An exposed valine on a strand of the target, a DUF6917 domain-containing protein, offered both its backbone and its side chain to a 65-residue minibinder. The starting design paired a short strand with that backbone and laid a long helix across the neighboring sheet.

Target sequence: MKPSGADAKLSDQPRVEPHDGGILDTKAPYYAKRPVPGVVVAVLDARAKARRLELTVHPSRAILKGEVHELLATDEAEARRNAIVNRVSYLACVEITKSGMVLIHDRVVVKGRTLGHVIGFDETHAPNHANIVIRIAGEFRTGRELGLELEDEVSFEMEAGPVNIFD

Starting binder: SEYPSARLLYEPRKGLSKKIRDFISSMIDARAEEALEEAKEGLGASKEEIEAAKKRAKEILAKAQ

In silico complex, binder last:
Amino acid sequence: MKPSGADAKLSDQPRVEPHDGGILDTKAPYYAKRPVPGVVVAVLDARAKARRLELTVHPSRAILKGEVHELLATDEAEARRNAIVNRVSYLACVEITKSGMVLIHDRVVVKGRTLGHVIGFDETHAPNHANIVIRIAGEFRTGRELGLELEDEVSFEMEAGPVNIFD
Amino acid sequence: SEYPSARLLYEPRKGLSKKIRDFISSMIDARAEEALEEAKEGLGASKEEIEAAKKRAKEILAKAQ
């Protein structure tokens, strides 16, 4: 934890760092991004075990309303941006309903359940360059197997607590 | 030790715009090409299974008009 400076009256009061282990003061809205919502427009049901998916180096992606993104999952513990992912499952095509930023480590939430966290983006297959890859929170399942349904709202929500988007 | 990539599209929304239908169609093509590359390396489904899965996915998409 880093101590606050001598400028306490300059509104450094609500923050305590580092926030690892639950000491994060969540009253810092100037650093938060709003959730990015989308809706499931197609449910997918496929896997690959040797995909050699090259995730980009970028820790974030600006996403516009009306864009469609393919949502993929992996269970590989070493998966991260700027890495190769081999085990993937295909979850859904999601149409974005409000523009915003999707960050590495964002929670991906459907019906109040966290499916996983964003680990990177894939641009290997234009025009599908807007693929979003998550590390699955539970068992390695496809969109059909997870029970995703058409019109389900998918939300990309900033993770509570400290995150390192440059990781 | 992974499942083969034999089925792509499970269920598309009906009444999709041309833009979204084109995206899904392109995704089906890309996934079939990926599966064929795995098949050349002895992984996953056979070429015949992949082509049948691609055809089925395109039929599912077409019926969702």

All structures and binding effects here were computed rather than measured.

The first step changed P to E at position 4, in the binder's opening loop, and Y to D at position 10, in its strand. The variant was predicted to have sharply lower affinity and was dropped. P4 had only grazed target R47, whereas Y10 had made a backbone hydrogen bond with that valine, V43, and rested against it and target R144. Losing the ring was a plausible cause, but the mutations came together and the variant could not be placed reliably.

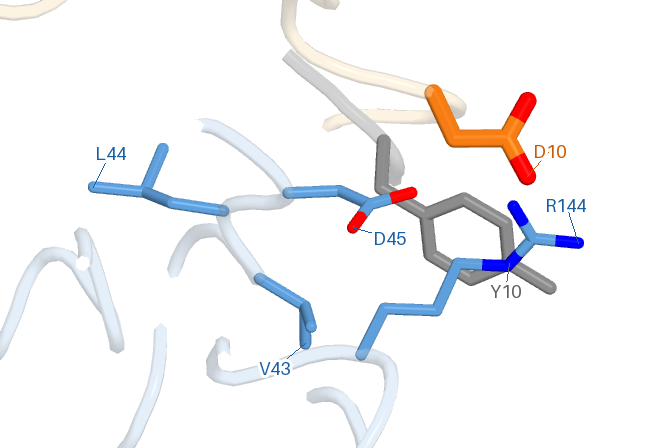
Y to D at position 10, with the old side chain gray, the new one orange, and target V43, D45 and R144 blue. These views use one predicted model apiece and draw its polar contacts as dashes; some don't hold up in repeat predictions, and the text doesn't count them.

Next came R to S at loop position 7 with Y to T at position 10. Modelling indicated severely impaired binding, so the baseline stayed. R7 had formed a salt bridge with target D45, which serine cannot do, and threonine, though comfortable in a strand, covers much less surface than tyrosine. No dependable pose emerged, and either loss could have been responsible.

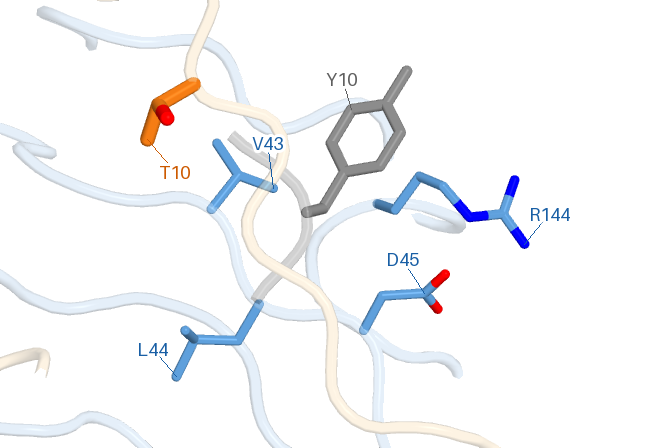
Y to T at position 10, laid onto the earlier pose, with target V43, D45 and R144.

For L to Y at position 16 and L to M at position 43, both in binder loops, predicted binding deteriorated greatly, and the pair was discarded. The first leucine had brushed target V41 and the second had leaned on target K49. A bulkier ring may have been hard to accommodate, but the variant's placement was too uncertain for contacts to explain the drop.

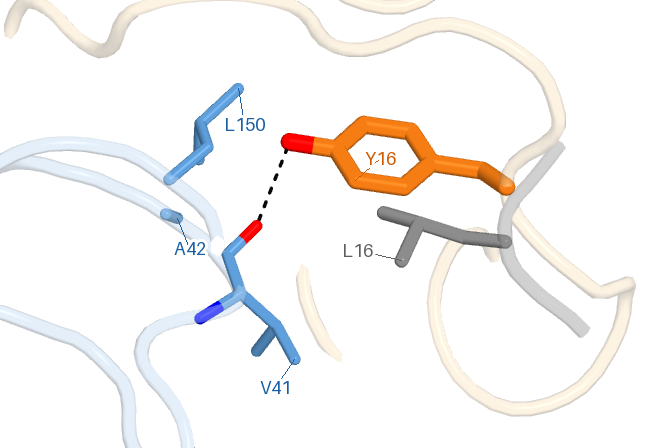
L to Y at position 16, with target V41, A42 and L150.

The computed effect of E to Q at strand position 11, with A to N at helix position 30, was better target engagement, and both were kept. Q11 preserved the backbone bond to target V43 and the contact with L150. A30 had simply touched target H125, while the amide of N30 also hydrogen bonded to it. Binder R7 settled against target D45 as well. The new bond was an attractive explanation, although this step did not isolate it.

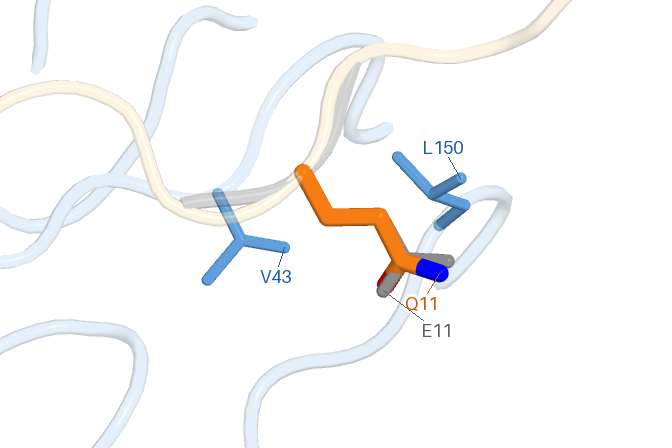
E to Q at position 11, with target V43 and L150.

With R to K at loop position 13 and E to R at helix position 41 in place, modelled binding was stronger than the baseline's, and both were carried forward. K13 retained the backbone bond to target V41 and the salt bridge to E151, lying closer against E151 but giving up the bridge to E95. Where binder E41 had found no steady partner, the longer arginine reached a target loop, bonding to the backbone of A50 and lying against R52 despite their shared charge. That extra foothold may have helped, though the lysine could also have contributed.

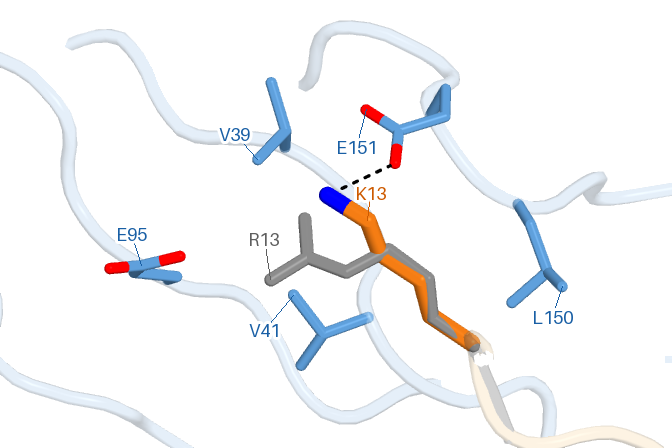
R to K at position 13, with target V41, E95, L150 and E151.

The variant with P to V at position 12, in the binder's strand, was predicted to enhance affinity and became the baseline. Proline had skimmed target V41, A42 and L150. Valine sat squarely on A42, and neighboring binder Q11 gained packing against target V43. A branched side chain that favors extended backbone probably suited this strand pairing better.

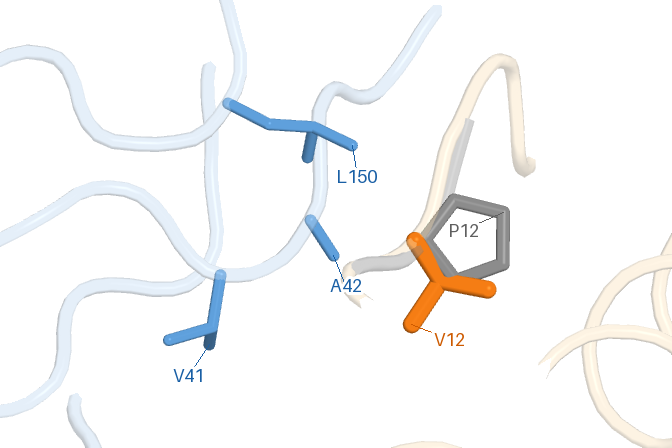
P to V at position 12, with target V41, A42 and L150.

For the reversal, Q to E at position 11, modelling showed essentially unaltered binding, and glutamine stayed. Glutamate kept the backbone bond to target V43 and the contact with L150, though packing on V43 lapsed, as did that of binder Y3 on target K49. This indifference suggested that N30 had mattered more in the earlier pair.

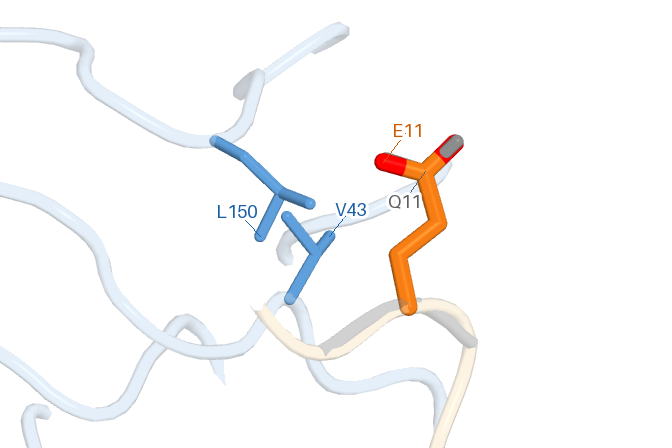
Q to E at position 11, with target V43 and L150.

With E to Q at helix position 34, predicted binding persisted about unchanged, so the baseline stood. Glutamate had made a salt bridge to target R51 and a hydrogen bond to H125, whereas glutamine hydrogen bonded to R51 and Y90. Neutral bonds apparently made up for the ion pair and a little packing lost elsewhere.

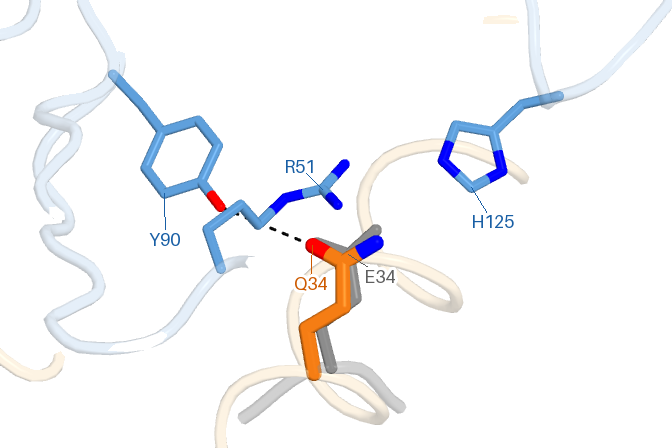
E to Q at position 34, with target R51, Y90 and H125.

One helical turn along, E to Q at position 38 left computed engagement comparable to the baseline and was not adopted. E38 had rested on target A48 and bonded to the backbone of K49 and A50. Glutamine shifted onto A50 and kept that bond, which suggested that holding this loop did not require a charge.

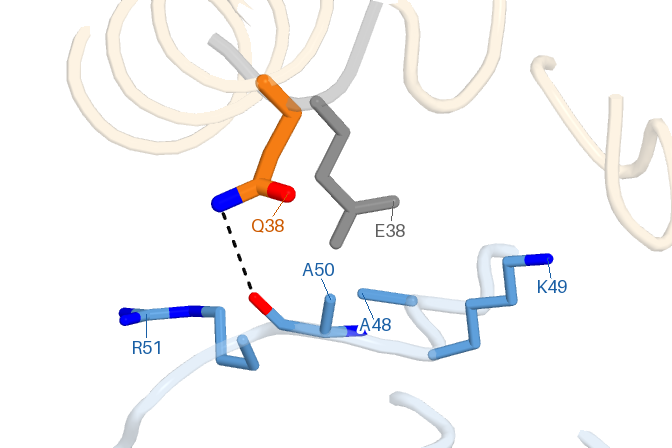
E to Q at position 38, with target A48, K49 and A50.

With R to W at helix position 31, binding was predicted to be stronger, and the mutation was retained. Arginine had formed a salt bridge with target E70 and touched Y90, but it also sat near the positive R51. Tryptophan packed against target A46 and Y90. Around it, binder L8 gained contact with target Y90, and binder F23 with target E70 and N128. Filling this patch with a broad ring and removing the repulsion seemed to outweigh the lost bridge.

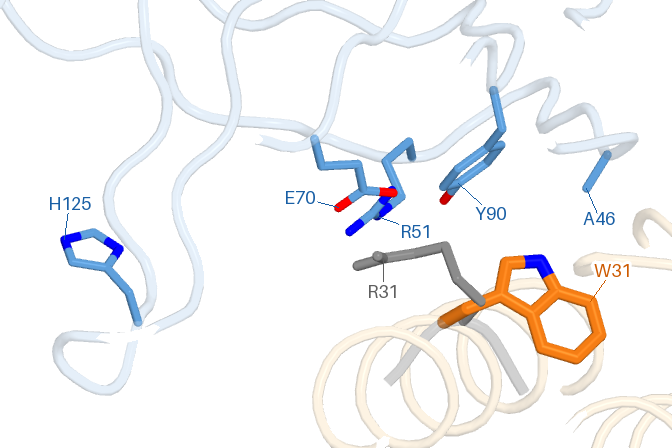
R to W at position 31, with target A46, R51, E70 and Y90.

The variant with L to F at loop position 8 was predicted to preserve affinity, and leucine remained. Both residues bonded through their backbone to target D45 and touched Y90. Phenylalanine added target A46, but binder Q11 and F23 lost some packing, perhaps cancelling the benefit.

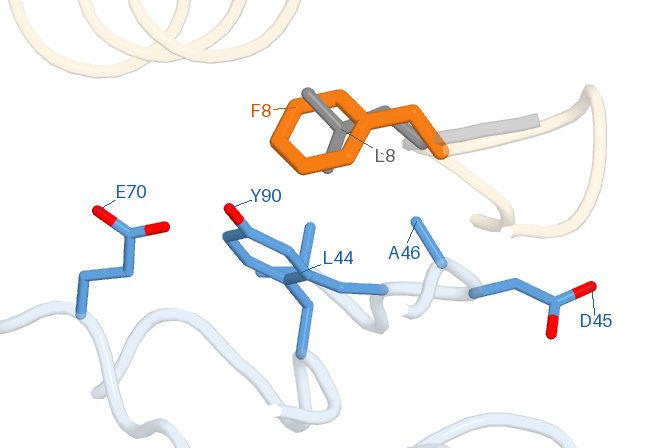
L to F at position 8, with target D45, A46 and Y90.

Modelling of R to I at position 7, together with I to L at helix position 20, indicated impaired binding, and neither was kept. Leucine met target V68 and E95 just as isoleucine had, although binder F23 slipped off target C93. I7 lost the salt bridge and scarcely reached target D45. Leaving that carboxylate without its polar partner was the likelier cause, but an effect of the leucine could not be excluded.

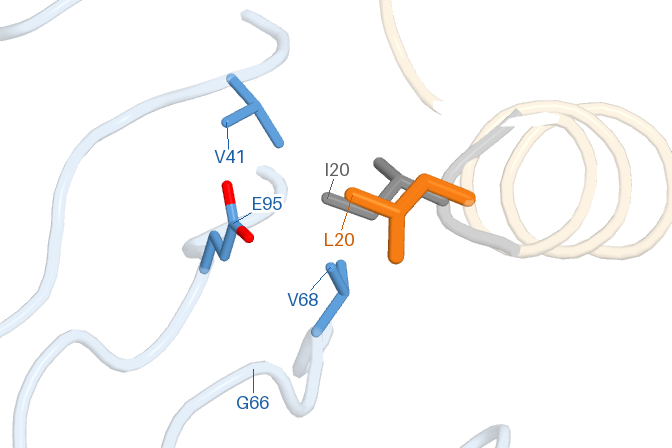
I to L at position 20, with target V41, G66, V68 and E95.

For S to R at helix position 26, expected binding stayed much the same, and the baseline kept its serine. That residue had only brushed target H129, and arginine did no more at N128, while binder F23 again lost target C93. The position seemed peripheral, with no partner for the added charge.

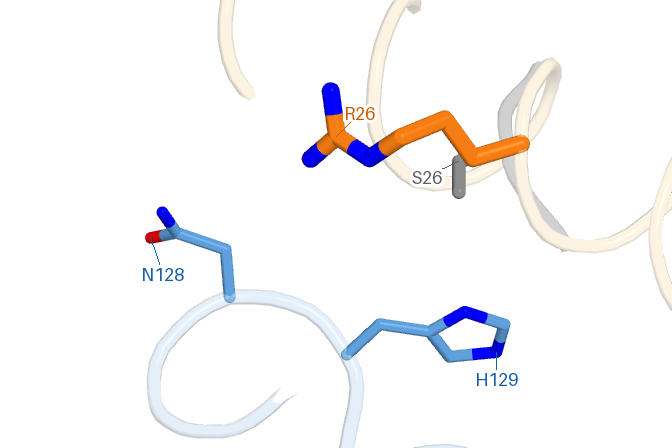
S to R at position 26, with target N128 and H129.

The combination of F to M at position 23 and E to K at position 34, both in the helix, gave computed engagement comparable to the baseline and was not taken up. F23 had spread over target V68, H69, E70, C93, N128 and H129, while methionine reached only V68 and N128. K34 still lay against target R51, now as a like charge. Binder N30 picked up its intermittent bond to target H125, and binder R41 lost its bond to target A50. These contacts did not explain why so much was tolerated.

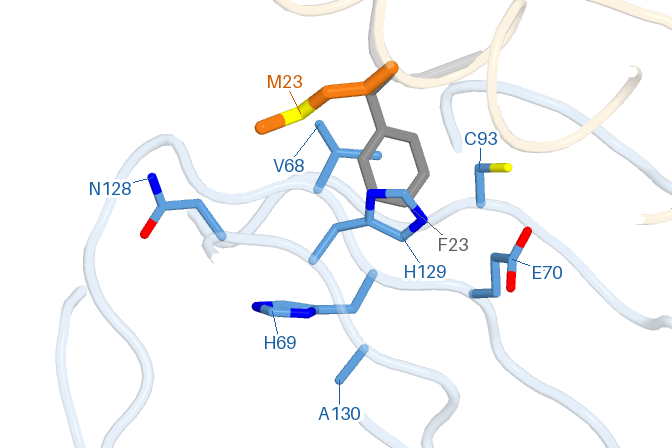
F to M at position 23, with target V68, H69, E70, C93, N128 and H129.

With L to A at position 8 and E to D at position 38, modelled binding was weaker than the baseline's, and the variant was set aside. Alanine kept the backbone bond to target D45 and the contact with Y90, but nearby binder Y3 left target R47, and binder R7 lost its bridge to D45. Aspartate, a methylene shorter than glutamate, no longer held the target's A48 to A50 stretch. Either shortening could have loosened the interface.

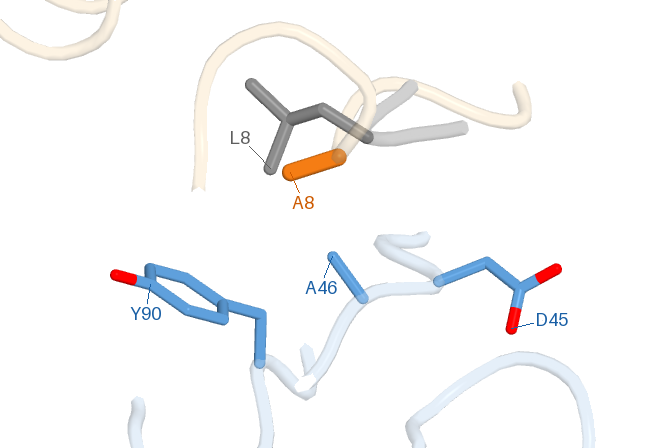
L to A at position 8, with target D45, A46 and Y90.

The variant with R to Q at position 7 was predicted to leave affinity about where it was, so arginine stayed. Glutamine replaced the salt bridge to target D45 with a hydrogen bond and packing, and put no positive charge near target R144. A neutral polar partner for D45 appeared to suffice.

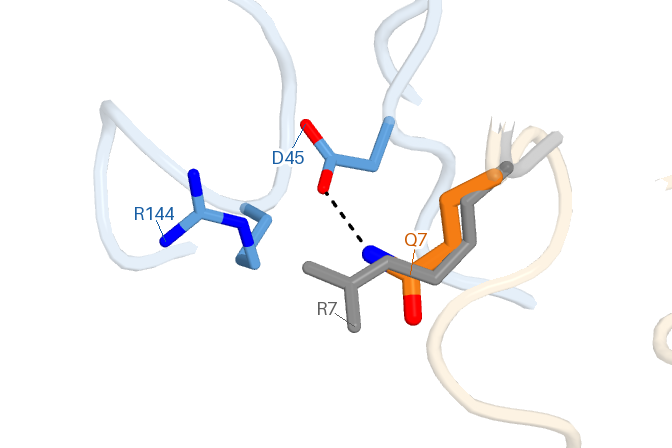
R to Q at position 7, with target D45 and R144.

The best design overall carried E to Q at position 11, P to V at 12, R to K at 13, A to N at 30, R to W at 31 and E to R at 41. It was predicted to bind far better than the start, with a confidently modelled interface in which binder N30 bonded to target H129 rather than H125.

Final binder: SEYPSARLLYQVKKGLSKKIRDFISSMIDNWAEEALEEAKRGLGASKEEIEAAKKRAKEILAKAQ

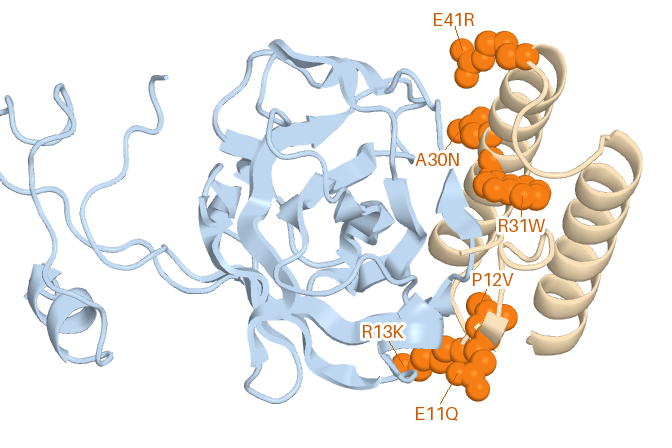
The whole final complex, with the target pale blue, the binder pale orange, and side chains that differ from the start as orange spheres.

The predictions favored a binder that paired its backbone with target V41, V43 and D45 and covered the adjacent sheet with nonpolar side chains, here I20, F23 and M27. The clearest preferences were valine at binder position 12, against target A42, and tryptophan at 31, against target A46 and Y90. Paired mutations gave less direct support to asparagine at 30, lysine at 13 and arginine at 41. At the polar rim, reach and hydrogen bonding seemed to matter more than charge: arginine or glutamine served at 7, and glutamate or glutamine at 38. Positions 11, 26 and 34 tolerated changes of charge, and 23 accepted methionine. The changes to avoid, each seen only alongside another mutation, were small polar residues in place of Y10, serine or isoleucine at 7, shorter side chains at 8 and 38, and tyrosine at 16 combined with methionine at 43.